Researcher: The target is Spore-associated protein A from an unclassified Streptomyces: MLAAGATIGLPGTAQAASAYNGACGSGYTVIDQQRLESGATVFLTYSSGGYNCVVTVREYTGVVESMNAWIMRSGDESSSDEDPGDFTSYAGPVYTYAKGSCVDWGGSYMYGSTTQRGTHCG

The starting antibody Fv, numbered sequentially along each chain, is: VH: EVQLVQSGAEVKKPGSSVKVSCKASGYTDDVKGLHWVRQAPGQGLEWIGEIIPHFGLAKYNQKFKDRATLTVDKSTSTAYMELSSLRSEDTAVYYCARPPDGGLGNHLAVWGQGTLVTVSS VL: DIQMTQSPSSVSASVGDRVTITCKASQSVYNYYAWYQQKPGKSPKLLIYKASNLYSGVPSRFSDSGSGTDFTLTISSLQPEDFATYFCQQSYNAPHTFGGGTKVEIK

Predicted structure:
């Protein structure tokens, strides 16, 4: 959580990054994130019902650009979900049930991407 | 095995509305999108939108955003597509479709049987 | 909207023939496209998803090649049950548009 007023006025800086936009819906809490050098953050969220959700959120909205958000249970391609496209703000949400499993997740924005494998097991 | 069973054919007058139902039978993964697609006679397929039944979250093709409403009734495992201000161009077979449980993102492996909606005066 | 242009609009072929159907997207859809088969009076049936992935239960005579803007569905040896209309669909950008279809007629 950023302190109020501490980041205002610094154009193009990473301090504006990491604001989860709530797109996974109520009951989802951010449990991990990966910042992309291209200016977006990929958020991994969790609900007490055992679902994980991923969104990729741009630090600044703008013209449409190539983005993706994706998730799957580790080793189970049939559980995969993804939301590719040209977006102005964010990609996702995408969901999978992963209680009792590790989760693979990631996303992309322009030239930046992340792939996380075998995480958050349980 | 997931099956989607849709309501029967309807004949409507211009200016009215239609509400097509799509009932899921069997156990389903309801966090994947349920898509609605239509096919006018002798024409191609047109994507209307999708709804995630678990959350009731809907996305629309902008062409239909002001006339289409997607909803779910979780207690009966039934989704609905309502299209208002009907015109003759809305005559089509309306399909619900979804990915199989556990995967495939937006690739539509499971389809309802289709509902013919005829708009005529 | 991304337009998907299919060709040919129809083809007549004999059992055993190799049939190819092409689809062009108006912009890159990368590998986010699928092929469907539809018989008269029936719902579409998924054949191939996310480029070259054959859906479960689909015969291996169906294959795909290409990426980006140009894709080809191939039926390597046409069977009587392959008489149908075939559609491509992109799932890269909403709305997830379909091609206009290709009717494959036996004979």

Modeller: None of these binders has been made or assayed, so all structures and binding effects are predictions.

Researcher: Is the heavy G102I mutant worse at binding the target than the starting design?

Modeller: No, it is predicted to be equivalent. This CDR-H3 glycine shares a backbone hydrogen bond with target S79, whereas isoleucine rests against target S78. One contact may make up for the other. The starting design remains the current lead.

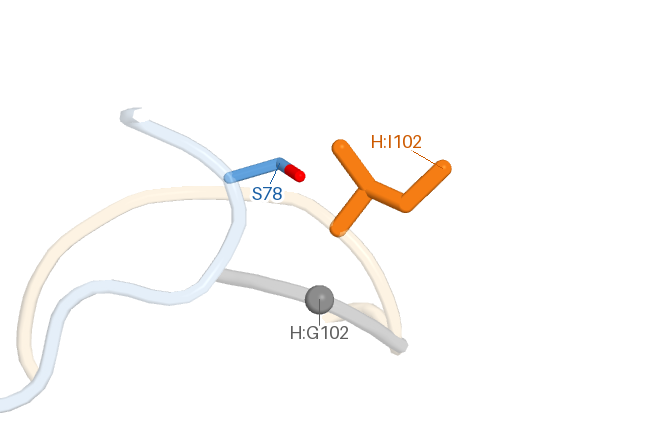
Heavy G102I is shown beside target S78, with the old residue gray, the new one orange and the target blue. Only one of the repeated predictions is pictured each time, with dashes for its possible hydrogen bonds; only those that persist from model to model count as bonds in the text.

Researcher: Consider light Y32R. Does it raise, lower or preserve binding?

Modeller: It lowers predicted binding sharply. The CDR-L1 tyrosine hydrogen-bonds to target N68 and E82 and lies against E82 and P84. The mutant cannot be placed reliably on the target. Although arginine could pair with a glutamate, it probably cannot replace the fit of the ring.

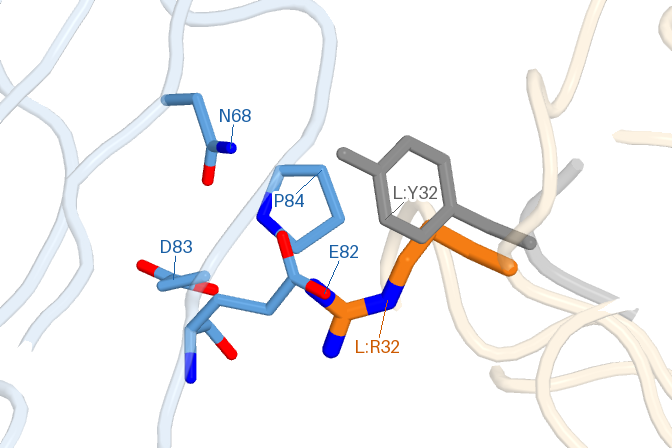
Light Y32R is overlaid on the earlier design's pose, with target N68, E82, D83 and P84.

Researcher: Can I order heavy G102E without worrying about losing binding?

Modeller: No, binding is expected to drop steeply. No dependable bound structure emerges, so the fate of the backbone bond to target S79 is unknown. Since isoleucine is tolerated here, charge is a likelier cause than size: this stretch of the target carries the acidic E77, D81 and E82.

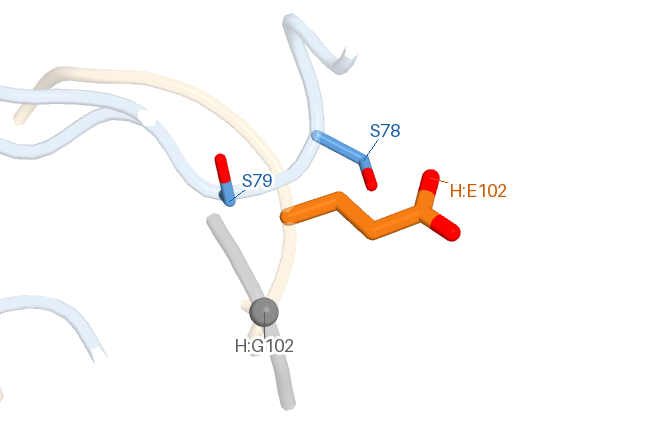
Heavy G102E is overlaid on the earlier design's pose, beside target S78 and S79.

Researcher: Is light K50E worse at binding than the current lead?

Modeller: Yes, it is predicted to be far worse. The CDR-L2 lysine forms a salt bridge with target E82, while the mutant has no trustworthy placement. Reversing the charge presumably turns an attraction into repulsion between carboxylates.

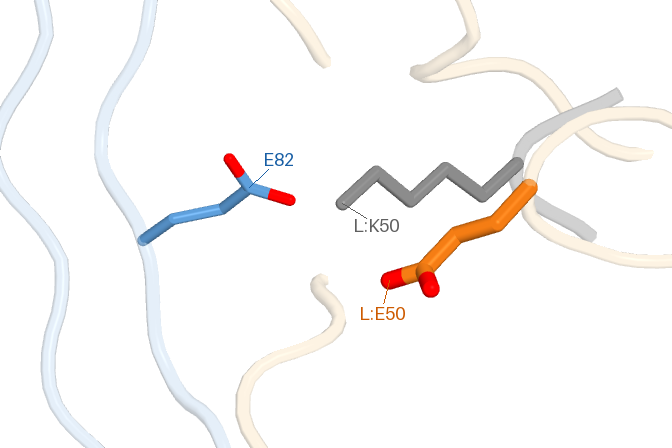
Light K50E is overlaid on the earlier design's pose, next to target E82.

Researcher: Consider heavy G33R. Does it raise, lower or preserve binding?

Modeller: It raises predicted binding. The CDR-H1 glycine has no consistent contact with the target. Arginine reaches target D81 to form a salt bridge and hydrogen-bonds to the backbone of target P93. Its length and positive charge appear to suit this acidic surface. The current lead now carries G33R.

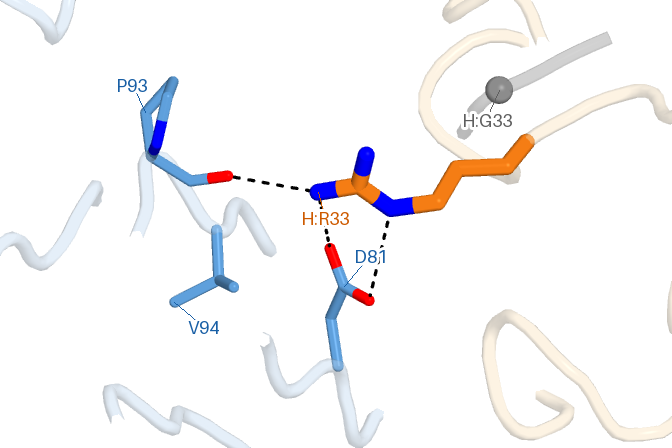
Heavy G33R is shown with target D81, P93 and V94.

Researcher: Can I add heavy K32L without losing binding?

Modeller: No, binding is predicted to drop. In the current lead, this CDR-H1 lysine hydrogen-bonds to the backbone of target S80. Leucine's side chain cannot do that and finds no lasting contact. The binder also shifts, and light Y92 loses its bond to the backbone of target G85, so the cost may extend beyond the mutated site.

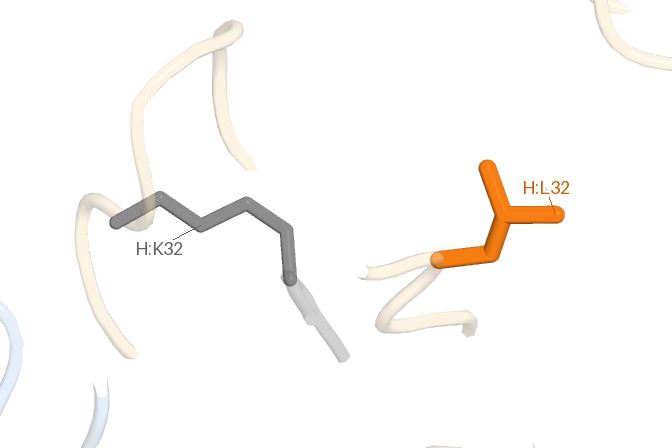
Heavy K32L is shown with the old binder superimposed on the new pose.

Researcher: Is heavy L104S worse at binding than the current lead?

Modeller: No, its computed binding is about the same. The CDR-H3 leucine only grazes target E77 and S80, and serine just brushes S80. There seems to be little packing to lose by shortening the side chain. The current lead keeps leucine.

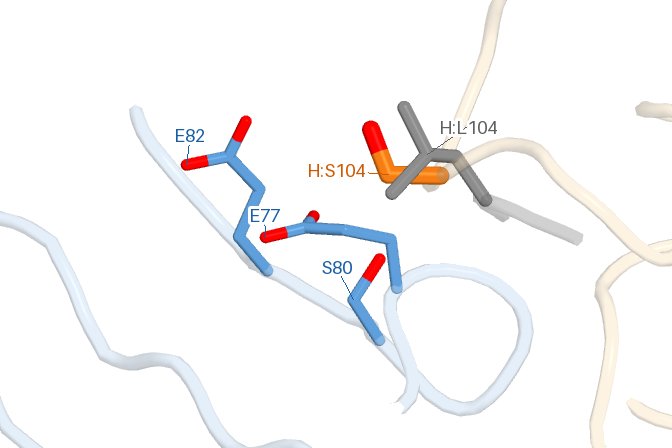
Heavy L104S is shown near target E77, S80 and E82.

Researcher: Take heavy V31I. Does binding rise, fall or hold?

Modeller: It holds in the prediction. This CDR-H1 valine sits against target Y51. Isoleucine, similarly branched and hydrophobic, keeps that contact and also reaches target T96. The extra contact brings no clear benefit, so valine stays.

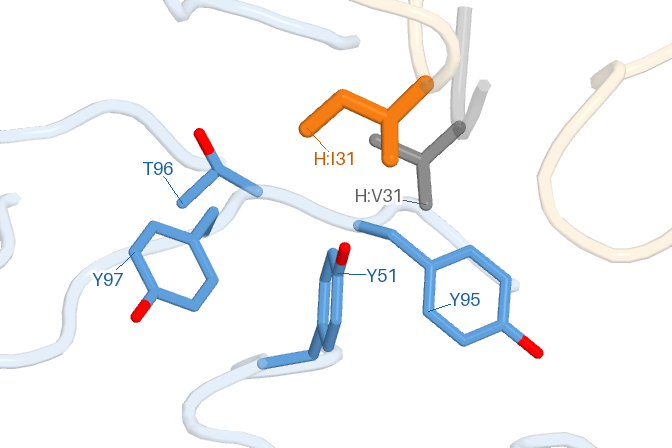
Heavy V31I is shown with target Y51, Y95, T96 and Y97.

Researcher: Can I order light Y92T and expect to keep binding?

Modeller: No, a large loss is predicted. The CDR-L3 tyrosine lies along target P84, G85 and D86, hydrogen-bonding to S66, D86 and the G85 backbone. With threonine, the bound arrangement is uncertain. It retains a hydroxyl, but is probably too short to cover that strand and reach the same partners.

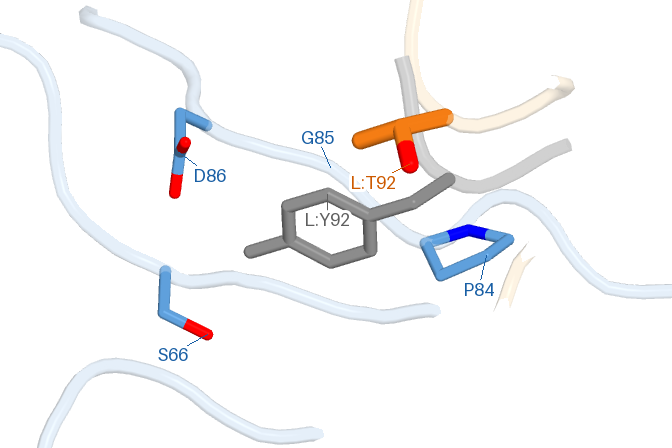
Light Y92T is shown with target S66, P84, G85 and D86.

Researcher: Is light N31D a worse binder than the current lead?

Modeller: No, it is modelled as equivalent. Neither asparagine nor aspartate at this CDR-L1 position engages the target consistently, which may be why the added negative charge is harmless here. The mutation is not carried forward.

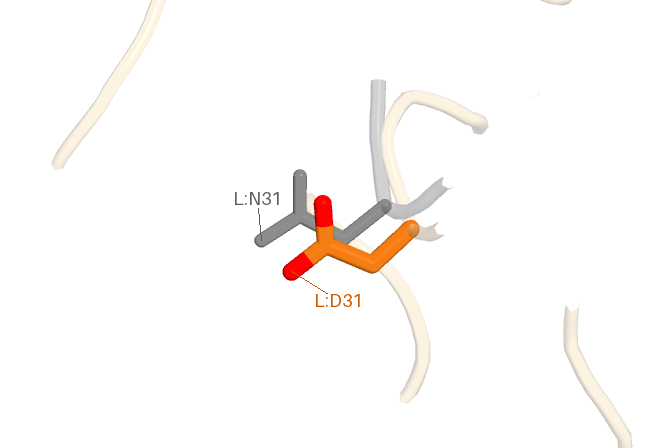
Light N31D is shown with no target residue close enough to be drawn.

Researcher: Consider heavy G102P. Does it raise, lower or preserve binding?

Modeller: It preserves predicted binding. In the current lead, the glycine only skims target E77 and S78, while proline settles against S78, as isoleucine does. The position seems not to need glycine's flexibility, which supports charge as the trouble with glutamate. Glycine stays.

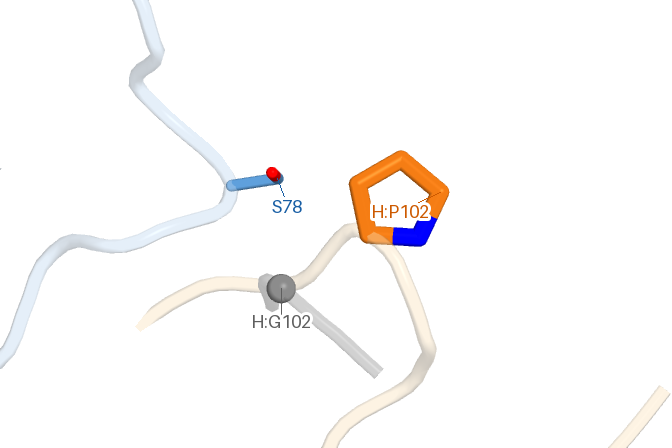
Heavy G102P is shown beside target S78, with the old binder superimposed on the new pose.

Researcher: Is heavy F55V worse at binding than the current lead?

Modeller: No, it is predicted to be better. The CDR-H2 phenylalanine lies against target Y28 and Y95, and valine keeps only the Y95 contact. However, neighbouring heavy H54 gains a hydrogen bond to target Y28 and contact with Y95, while heavy K32 loses its bond to the target S80 backbone. The smaller side chain may give the histidine room to approach. F55V joins G33R in the current lead.

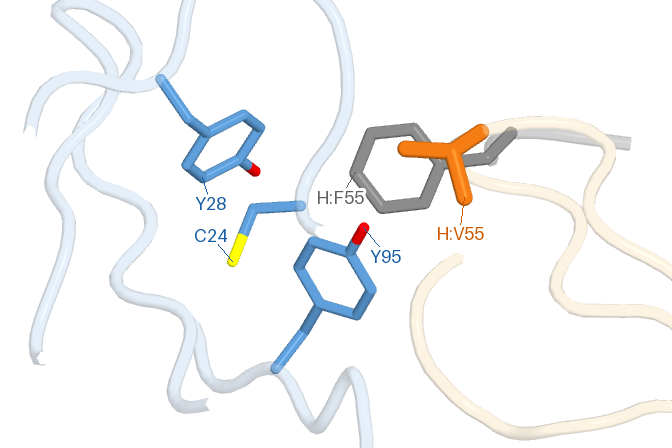
Heavy F55V is shown with target C24, Y28 and Y95.

Researcher: Can I order heavy R33P without worrying about losing binding?

Modeller: Yes, binding is expected to hold steady. Proline gives up arginine's bonds to target D81 and P93, but heavy K32 picks up a D81 salt bridge and a bond to the target S80 backbone, which may compensate. Heavy I52 moves from target Y95 to P93, while heavy H54 and V55 lose their packing against target Y51 and Y95, respectively. The current lead keeps arginine.

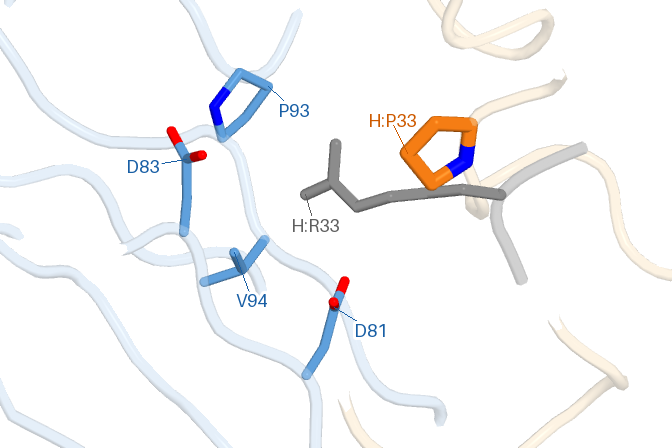
Heavy R33P is shown with target D81, D83, P93 and V94.

Researcher: Does heavy G103Y bind worse than the current lead?

Modeller: No, predicted binding is similar. The CDR-H3 glycine has only a glancing contact with target S78, and tyrosine has equally faint ones with target E77 and S80. The ring apparently finds room but little to grip, and it is not adopted.

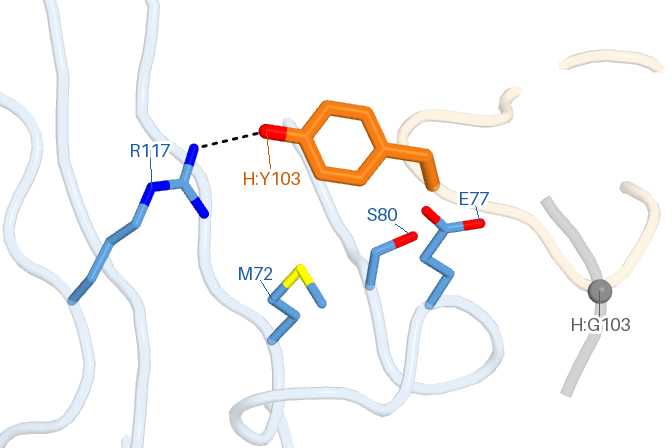
Heavy G103Y is shown with target M72, E77, S80 and R117, with the old binder superimposed on the new pose.

Researcher: Consider heavy R33L. Does it raise, lower or preserve binding?

Modeller: It greatly lowers predicted binding. Leucine loses the salt bridge to target D81 and the bond to the P93 backbone, with no stable contact in return. Heavy L104 gains a backbone hydrogen bond with target S80, but heavy K32 does not take over D81 as it does beside proline. That may explain why the two mutants differ.

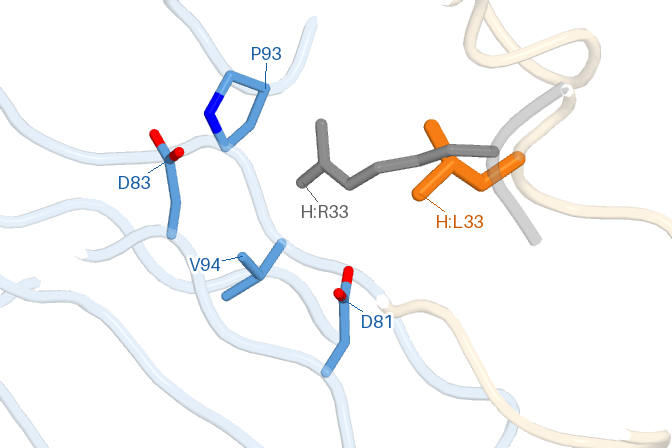
Heavy R33L is shown with target D81, D83, P93 and V94.

Researcher: Can I order light S91W without risking binding?

Modeller: Yes, binding is predicted to stay level. The CDR-L3 serine scarcely reaches target P84, whereas tryptophan lies against both E82 and P84. The contacts do not explain why this added packing brings no gain. Serine stays.

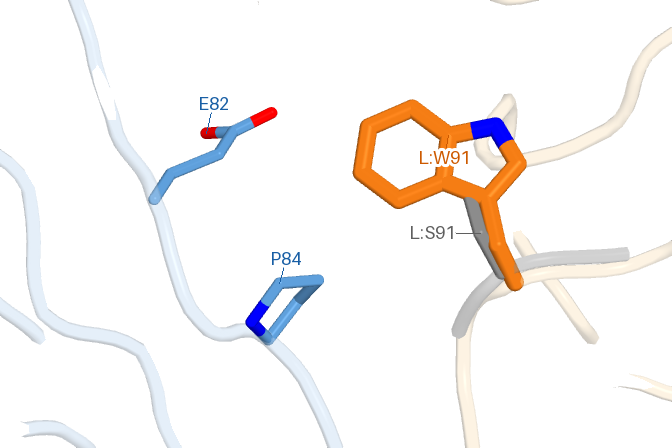
Light S91W is shown with target E82 and P84.

Researcher: Which design ranks best overall?

Modeller: The heavy G33R/F55V mutant, which is predicted to bind far better than the start and has a confidently modelled interface. Its sequence is: VH: EVQLVQSGAEVKKPGSSVKVSCKASGYTDDVKRLHWVRQAPGQGLEWIGEIIPHVGLAKYNQKFKDRATLTVDKSTSTAYMELSSLRSEDTAVYYCARPPDGGLGNHLAVWGQGTLVTVSS VL: DIQMTQSPSSVSASVGDRVTITCKASQSVYNYYAWYQQKPGKSPKLLIYKASNLYSGVPSRFSDSGSGTDFTLTISSLQPEDFATYFCQQSYNAPHTFGGGTKVEIK

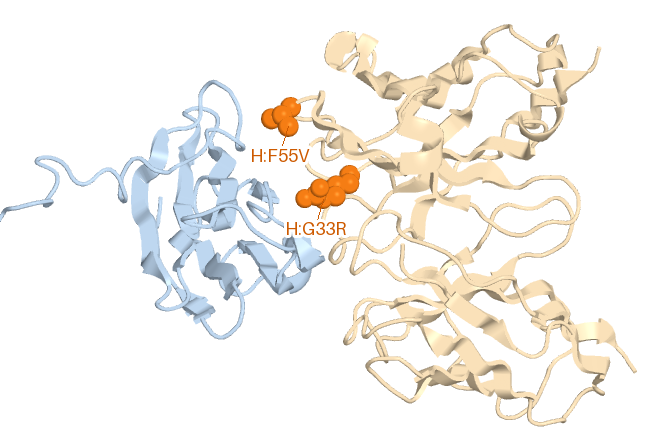
The whole complex is shown with the target pale blue, the binder pale orange and the heavy G33R/F55V side chains as orange spheres.

Researcher: What does this target want from a binder?

Modeller: The predictions favor positive side chains along its acidic strand: heavy R33 facing target D81, light K50 facing E82, and heavy K59, which no mutant probes, facing D83. They also favor tyrosines at light 32 and 92, which combine ring packing with hydrogen bonds around target E82 and P84 to D86. At target Y28, Y51 and Y95, they prefer a compact valine to phenylalanine at heavy 55, with heavy V31, I52 and H54 sharing the packing.

They argue against acidic residues at light 50 or heavy 102, leucine at heavy 32 or 33, arginine at light 32 and threonine at light 92. Proline is tolerated at heavy 33, possibly because a neighbour keeps target D81 paired. Extra bulk at heavy 31, heavy 103 or light 91 is accepted but brings no predicted advantage.